# Substitutions in a minibinder against a bacterial guanylate cyclase domain-containing protein

The target is a bacterial guanylate cyclase domain-containing protein, or possibly one domain of it.

Target sequence: MAHYIHFRDPTSMAIEEKLKGIPKCPGTCFFIDVINSTDIKYKTELEDWGKRLNNTFNFISFLNDFPENVVKGIGDELMLFIPDEDLFSKTAYNNYFGLIEEIYATIDNLVNYPLENTFLNCKVSIHYCTEVYNITFFEHANDYYGKDIDLTARLMSKAKANRIVMSEKFYTKVQNDMIDMNIRLENTALAKISSVYMEDFKGVPWPTEFRYIDIESL

Starting binder sequence: MSEPLRRRVERNRADGGGMLRAQEAFILWVIDLIEAIPDANSPAGQKMLRFPRRVLRNVRALQALL

Folding the sequences together gives this model.
Amino acid sequence: MAHYIHFRDPTSMAIEEKLKGIPKCPGTCFFIDVINSTDIKYKTELEDWGKRLNNTFNFISFLNDFPENVVKGIGDELMLFIPDEDLFSKTAYNNYFGLIEEIYATIDNLVNYPLENTFLNCKVSIHYCTEVYNITFFEHANDYYGKDIDLTARLMSKAKANRIVMSEKFYTKVQNDMIDMNIRLENTALAKISSVYMEDFKGVPWPTEFRYIDIESL
Amino acid sequence: MSEPLRRRVERNRADGGGMLRAQEAFILWVIDLIEAIPDANSPAGQKMLRFPRRVLRNVRALQALL
Repeated sequence: MAHYIHFRDPTSMAIEEKLKGIPKCPGTCFFIDVINSTDIKYKTELEDWGKRLNNTFNFISFLNDFPENVVKGIGDELMLFIPDEDLFSKTAYNNYFGLIEEIYATIDNLVNYPLENTFLNCKVSIHYCTEVYNITFFEHANDYYGKDIDLTARLMSKAKANRIVMSEKFYTKVQNDMIDMNIRLENTALAKISSVYMEDFKGVPWPTEFRYIDIESL
Repeated sequence: MSEPLRRRVERNRADGGGMLRAQEAFILWVIDLIEAIPDANSPAGQKMLRFPRRVLRNVRALQALL
């Protein structure tokens, strides 16, 4: 359960003491944005586009085996956060390589799967987060805040339809898992991953390294 | 049982397995949709079924620990 931060008492020391005691919560952040969602809302009724959104969000969360890790919707974008302990609690695919394979397979199915009028295509940003805290400012809500959450959101600017953008920090985790498993990149779904790019993002003091993989129709 | 897995089992026991049942029902529905496609038995159709079938096994494995 997130640490609820709400103080009406003017004593600043009580809130400061609570905040100082909140540990970092390392894990993986995802933002998943639905493509052309505004267009379908102008062309169809709530019963139609609302059902497609619901199906798409369920496809993402349930098929990735992390329905408990859906944090919130932000418009037509979905935020997921998977603490390391939740990732390692899975009965299978309990590492970062398994995690990216599940996301890749999810987007690949949406692109190459002819379920017309059922689902929507997506774009994804992924980042491994160390500067992140499990806090909320709203009663009964779960949420995550920190520099690494903000960076994950900024990485989405490099995504487009059927693209998964990942920070180099996250890719390094995947690469280490592949090494430990004696798996070669060319034998995986990530065989066509891009070279590293480095760019500045608003409000981030250092350039950020990232890669992407585009999922093509068959 | 690892400590992270034990905590995941406890969270799912707390809601009486309700989230896992919802997940299972959705995955079964997705599998039914894929199997209804005319070329579902082709190599491409069977490739599409591989991932949701794997997730279904994982969900059922966790249900068995409740």

Every structure and outcome here is a computational prediction, not a laboratory measurement.

## Variant 1

How does L5H/L33F/N58L compare with the starting design?

Prediction: It ranks far worse, so the start remains the incumbent, the best design so far. Originally, binder L33 in helix 2 rests against target L115, while binder L5 and N58 only graze the target's S89–A92 loop. The variant cannot be placed reliably on the target. A bulky phenylalanine might crowd L115, but no single substitution can be blamed.

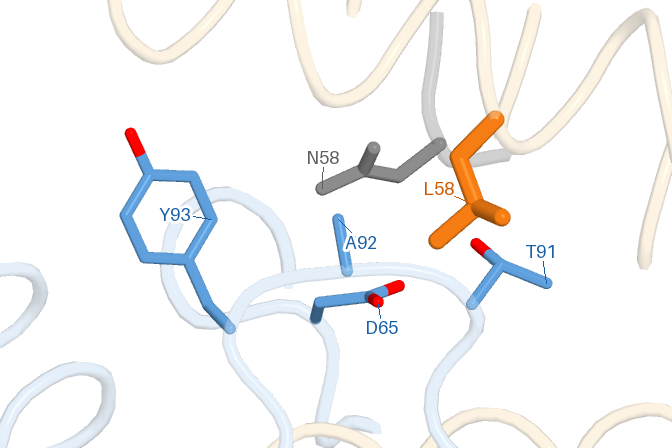
N58L, overlaid on the earlier design's pose near target D65, T91, A92 and Y93, with the old side chain gray, the new one orange and target residues blue. These views use one predicted model apiece and draw its polar contacts as dashes; the text counts only contacts that most of the models share.

## Variant 2

What happens with I34V/P52A?

Prediction: The modelled interface improves, making this the incumbent. The smaller binder V34 still meets target Y113, and binder A52, like the proline before it, only brushes target L63. Nearby, binder F26 and V30 reach L63 and binder K47 forms a salt bridge with target D108, although some other packing disappears. Removing a proline may let helix 3 settle better, but the two substitutions are not tested separately.

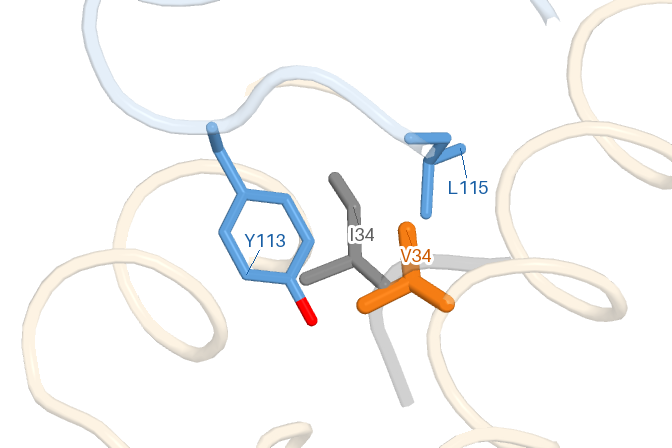
I34V beside target Y113 and L115.

## Variant 3

What does R7A/Q23S do to the complex?

Prediction: A large predicted loss follows, and the pair is dropped. In the incumbent, binder R7 pairs with target E85, while binder Q23 hydrogen-bonds to the backbone of target F62 and N64. Alanine has no charge, and serine is probably too short to reach that backbone. Either change could matter, and the variant has no dependable pose to inspect.

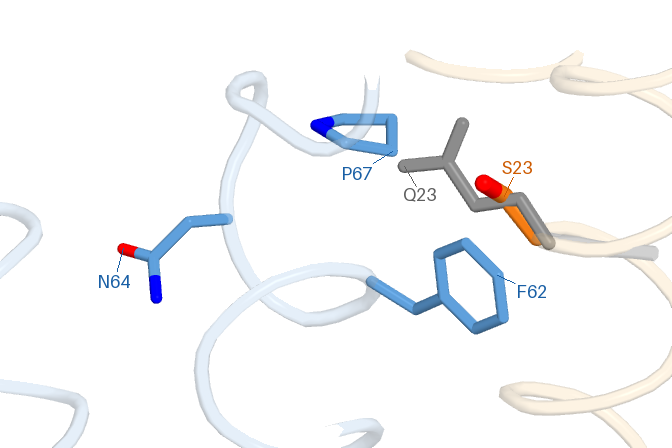
Q23S, superimposed on the earlier design's pose, with target F62, N64 and P67.

## Variant 4

How do the aromatic side chains of M19W/Q23F fare?

Prediction: The modelled interface deteriorates sharply, and the incumbent stays. Binder M19 had lain against target P67 and E68, and binder Q23 against target F62 and P67. With the variant's placement uncertain, any explanation is an inference: two large rings may overcrowd this patch, and phenylalanine cannot supply glutamine's side-chain hydrogen bonds.

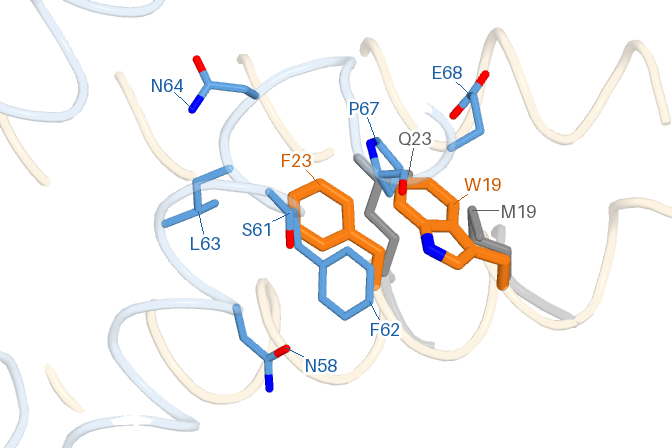
M19W/Q23F, laid onto the earlier design's pose, around target F62, N64, P67 and E68.

## Variant 5

What is the effect of I37Q, in the loop after helix 2?

Prediction: This is a predicted gain, and it is carried forward. Binder I37 scarcely reached target L115, whereas Q37 lies against both Y113 and L115. Binder W29 also picks up target T118 and F119, amid other packing shifts along helix 2. Glutamine's longer, flexible side chain plausibly reaches this target loop more easily, while its polar tip tolerates water.

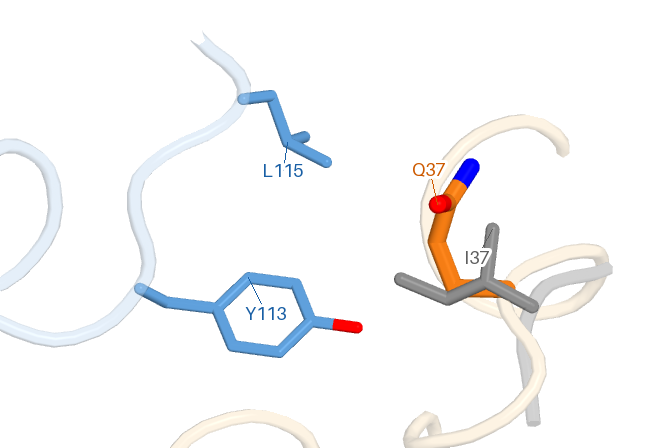
I37Q next to target Y113 and L115.

## Variant 6

Where does K47R/V55A/N58L, all in helix 3, rank?

Prediction: It ranks better and becomes the incumbent. Each binder position keeps its target partner: R47 bridges to D108, A55 touches L63 and L58 touches A92. Elsewhere, binder F26 gains target N55, binder F51 gains target F59, and the backbone of binder M48 hydrogen-bonds to target N109. Alanine and leucine favor helices more than the residues they replace, which may help seat helix 3, but the credit belongs to the trio.

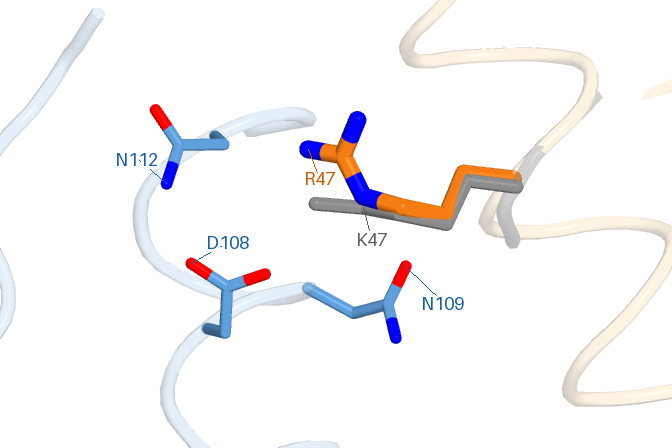
K47R with target D108, N109 and N112.

## Variant 7

How does the interface respond to F26Y/M48S/F51V?

Prediction: The modelled interaction gets much weaker, and the set is discarded. Binder Y26 keeps most of the phenylalanine's packing and hydrogen-bonds to the backbone of target N55. Binder S48 bonds to target N109 but gives up F59 and Y113. Binder F51 had covered target F59, L63, A105, T106 and N109, whereas valine hardly reaches L63. Lost hydrophobic bulk is a likely cause, though the three effects cannot be separated.

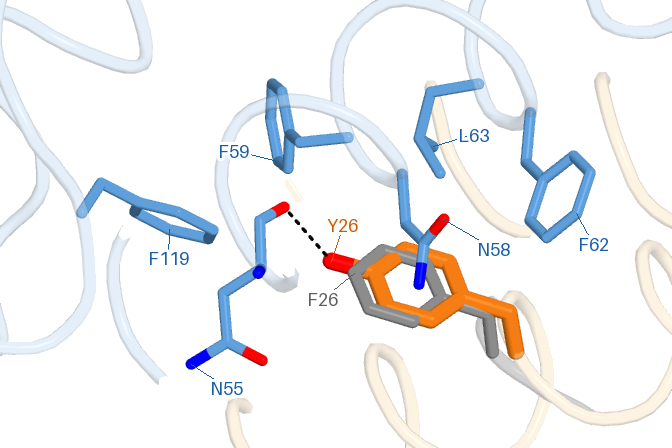
F26Y among target N55, N58, F59, F62 and L63.

## Variant 8

What comes of R8Y/Q23N?

Prediction: The pair is predicted to destabilize the complex greatly and is not kept. Binder R8 had formed salt bridges with target D65 and E68; tyrosine merely leans on E68. Binder N23, one carbon shorter than glutamine, still touches target F62 but loses the hydrogen bonds to the target backbone. Both charge and reach may therefore matter here.

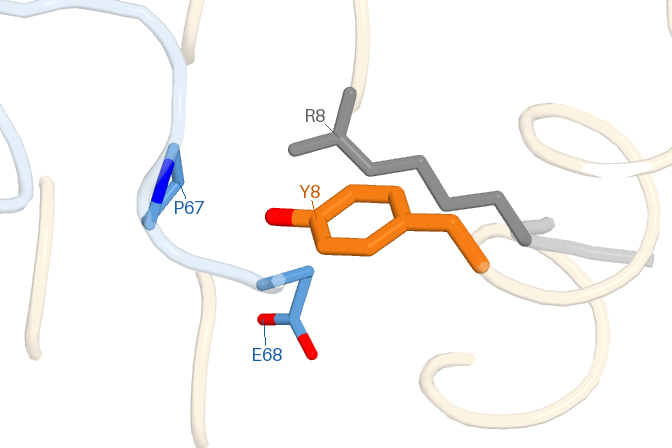
R8Y near target P67 and E68, with the old binder laid onto the new pose.

## Variant 9

How does L5E/W29T/L58S measure up against the incumbent?

Prediction: It ranks worse and is set aside. Binder W29 had spanned target N55, T118 and F119, while threonine finds no lasting contact. Binder position 58 shifts from target A92 to T91, and binder position 5 stays marginal. Losing tryptophan's broad ring is the most visible change, although the other substitutions may contribute.

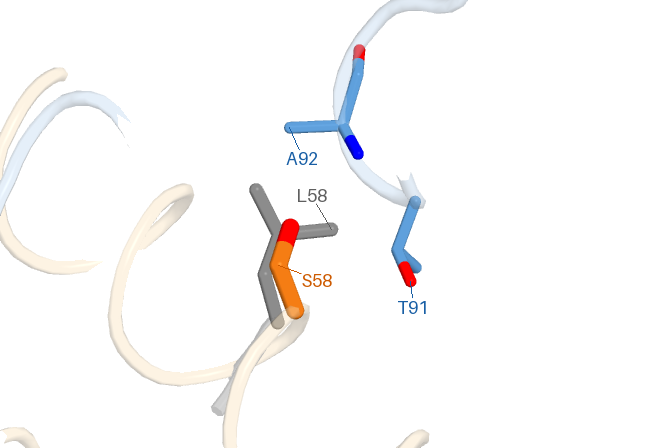
L58S beside target T91 and A92.

## Variant 10

What follows from R8N/M19F/R47H?

Prediction: The predicted loss is large, leaving the incumbent in place. The two binder arginines had paired with target D65, E68 and D108, and binder M19 had contacted target P67 and E68. No trustworthy pose emerges for the variant. Asparagine is neutral and histidine mostly so, which suggests a poorer match to these acidic residues without singling out a culprit.

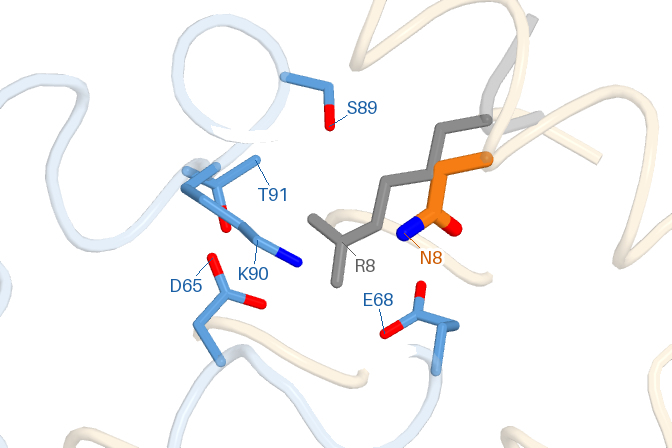
R8N, overlaid on the earlier design's pose, near target D65, E68, S89 and K90.

## Variant 11

What does R47S do by itself?

Prediction: The ranking is about the same, and the incumbent keeps R47. Binder S47 exchanges the salt bridge with target D108 for a hydrogen bond to target N109. Either the new bond compensates or the bridge contributes little, as is common for charge pairs exposed to water.

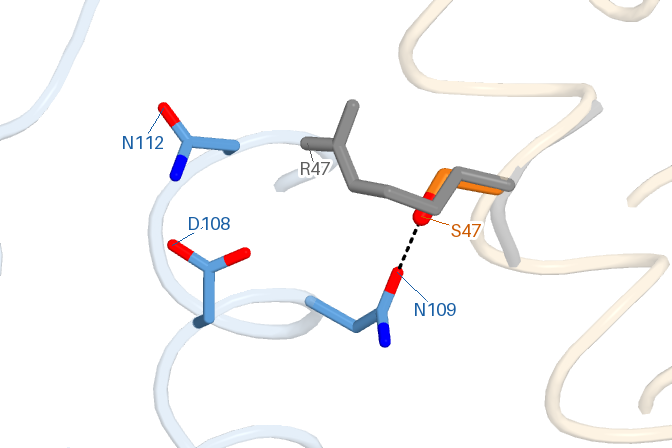
R47S with target D108, N109 and N112.

## Variant 12

How does Q23E/S42Q affect the design?

Prediction: The modelled interface deteriorates, so neither substitution is retained. Binder E23 preserves the packing against target F62 and P67 but loses the backbone hydrogen bonds and brings a negative charge close to target D65. Binder position 42 loses only a faint contact with target Y113. Glutamate seems the likelier cause, since it has glutamine's shape but lacks its hydrogen-bond donor.

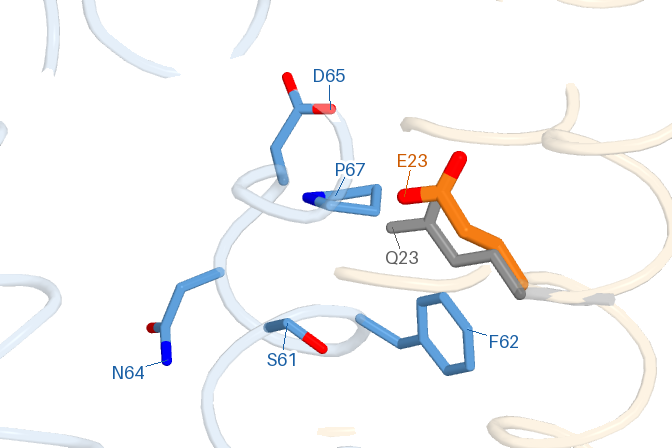
Q23E near target F62, N64, D65 and P67.

## Variant 13

What is the result of A44R in helix 3?

Prediction: The modelled interaction is essentially unchanged, and A44 stays. The binder's alanine had touched target Y113; arginine instead reaches the target's terminal L218 and hydrogen-bonds to its backbone. Meanwhile, binder M48 loses its backbone bond to target N109, so gains and losses may cancel.

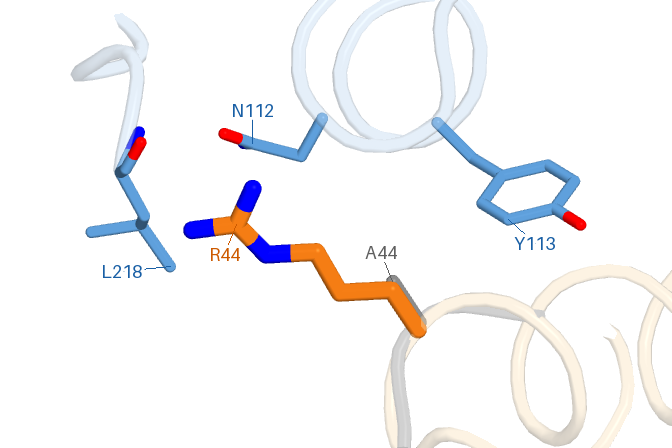
A44R with target N112, Y113 and L218.

## Variant 14

Where does L33V/V34N/R47H stand?

Prediction: It ranks far worse, and the incumbent holds. Binder V33 keeps target L115 but loses T118, binder N34 puts a polar amide against target Y113, and binder H47 replaces the salt bridge to target D108 with a hydrogen bond. Binder W29 also loses target F119. Because R47S is tolerated, poorer hydrophobic packing at binder positions 33 and 34 is the more plausible explanation, though histidine could carry its own cost.

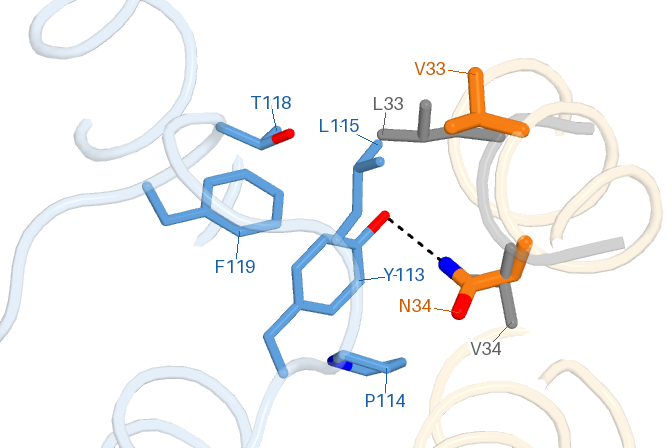
L33V/V34N facing target Y113, L115, T118 and F119.

## Variant 15

How does R8Y fare alone?

Prediction: The modelled interaction becomes much weaker, so R8 is retained. Binder Y8 lies against target D65, F66 and P67 and hydrogen-bonds to the D65 backbone, but the salt bridges to D65 and E68 vanish, along with its contacts to target S89. This substitution alone is enough for a large loss, suggesting that aromatic packing cannot replace positive charge at this acidic patch.

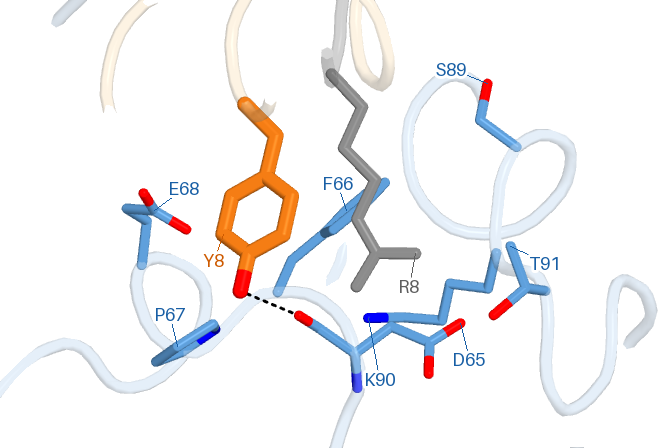
R8Y among target D65, F66, P67, E68 and S89.

## Variant 16

What happens with P4L, near the start of helix 1?

Prediction: It is predicted to destabilize the complex and is dropped. Binder L4 keeps target F88 and S89 and adds E85. However, binder R8 loses its packing and hydrogen bond with target S89, and binder R11 loses its salt bridge with target D86. The larger side chain may nudge helix 1 out of position.

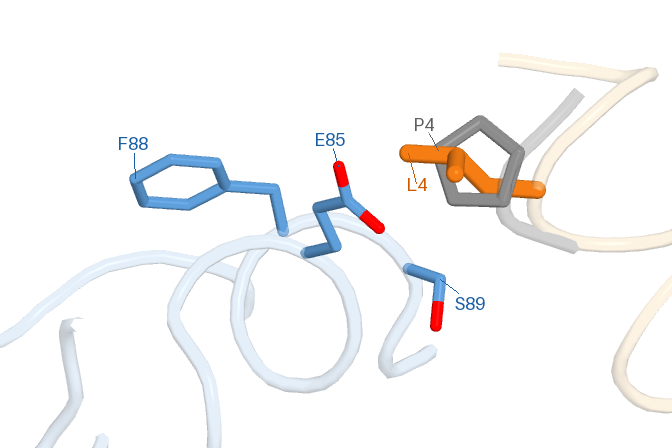
P4L beside target E85, F88 and S89.

## Variant 17

And what of P4A at the same position?

Prediction: It ranks about level with the incumbent, which keeps P4. Alanine maintains the contacts with target F88 and S89 and leaves those of binder R8 intact, while binder N12 gains a hydrogen bond to target E68. The bridge from binder R11 to target D86 disappears here too, so its loss alone probably does not explain the P4L result.

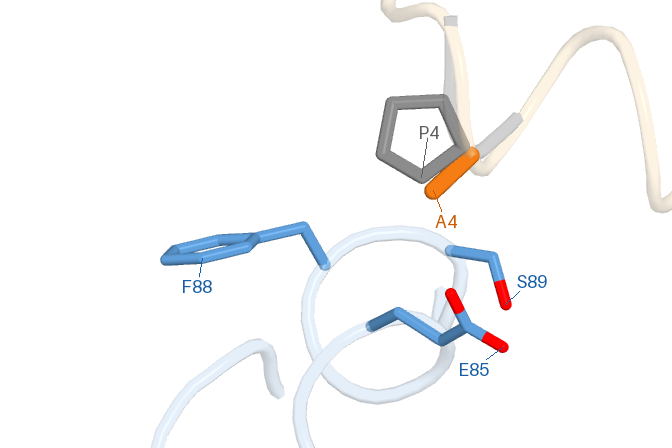
P4A beside target E85, F88 and S89.

## Variant 18

What does Q23I/V30Y in helix 2 bring?

Prediction: A large predicted loss results, and the pair is not adopted. Binder I23 still meets target F62 and P67 but cannot make glutamine's hydrogen bonds. Binder Y30 sits against target F59, L63 and F119, which valine only skimmed, while binder R8 loses target S89. The missing bonds, crowding by tyrosine, or both could be responsible.

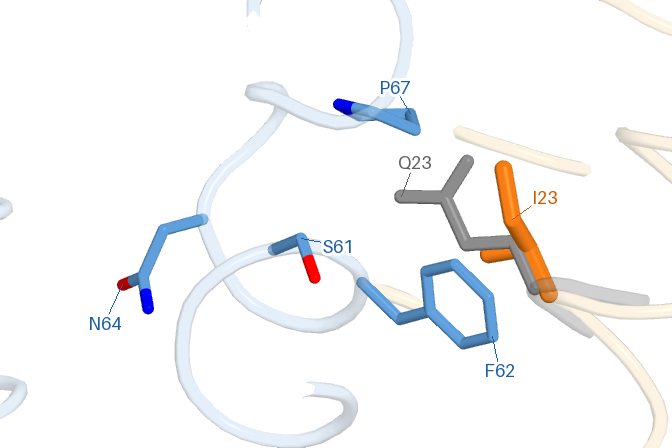
Q23I near target S61, F62, N64 and P67.

## What this target wants from a binder

The best design overall is variant 6, which carries I34V/I37Q/K47R/P52A/V55A/N58L. It ranks far better than the start, and its interface is predicted with confidence.

Final binder sequence: MSEPLRRRVERNRADGGGMLRAQEAFILWVIDLVEAQPDANSPAGQRMLRFARRALRLVRALQALL

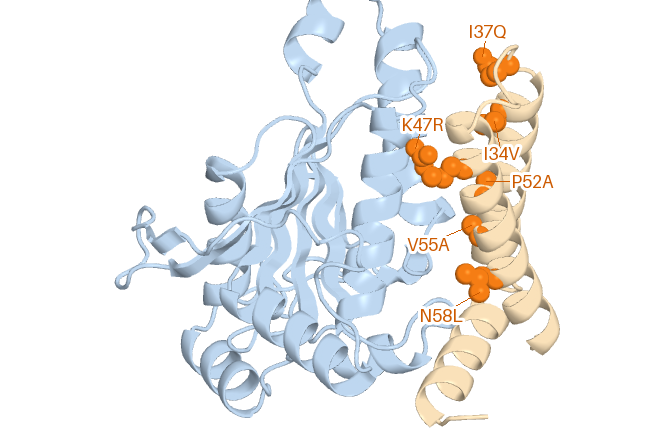
The whole final complex, with the target pale blue, the binder pale orange and side chains that differ from the start as orange spheres.

The predictions favor a hydrophobic center, with binder F26, M48 and F51 covering the target surface around F59, F62 and L63. Beside it, binder W29, L33 and V34 offer nonpolar surface to the target's Y113–F119 loop. Support for these positions comes from contacts and combined substitutions. Q37, which meets the same loop, is the only gain isolated by itself; A52, A55 and L58 arrive within favorable combinations.

They also favor two polar anchors on the binder: a positively charged R8 for target D65 and E68, and a long, neutral Q23 for the backbone of target F62 and N64. Every variant replacing either ranks lower, although Q23 is never changed alone. There is more freedom at binder position 44, which accepts arginine, at 47, which accepts serine, and at 4, which accepts alanine.

The predictions argue against leucine at binder position 4, negative charge near target D65, shrinking the large hydrophobic side chains, and trading either polar anchor for extra packing.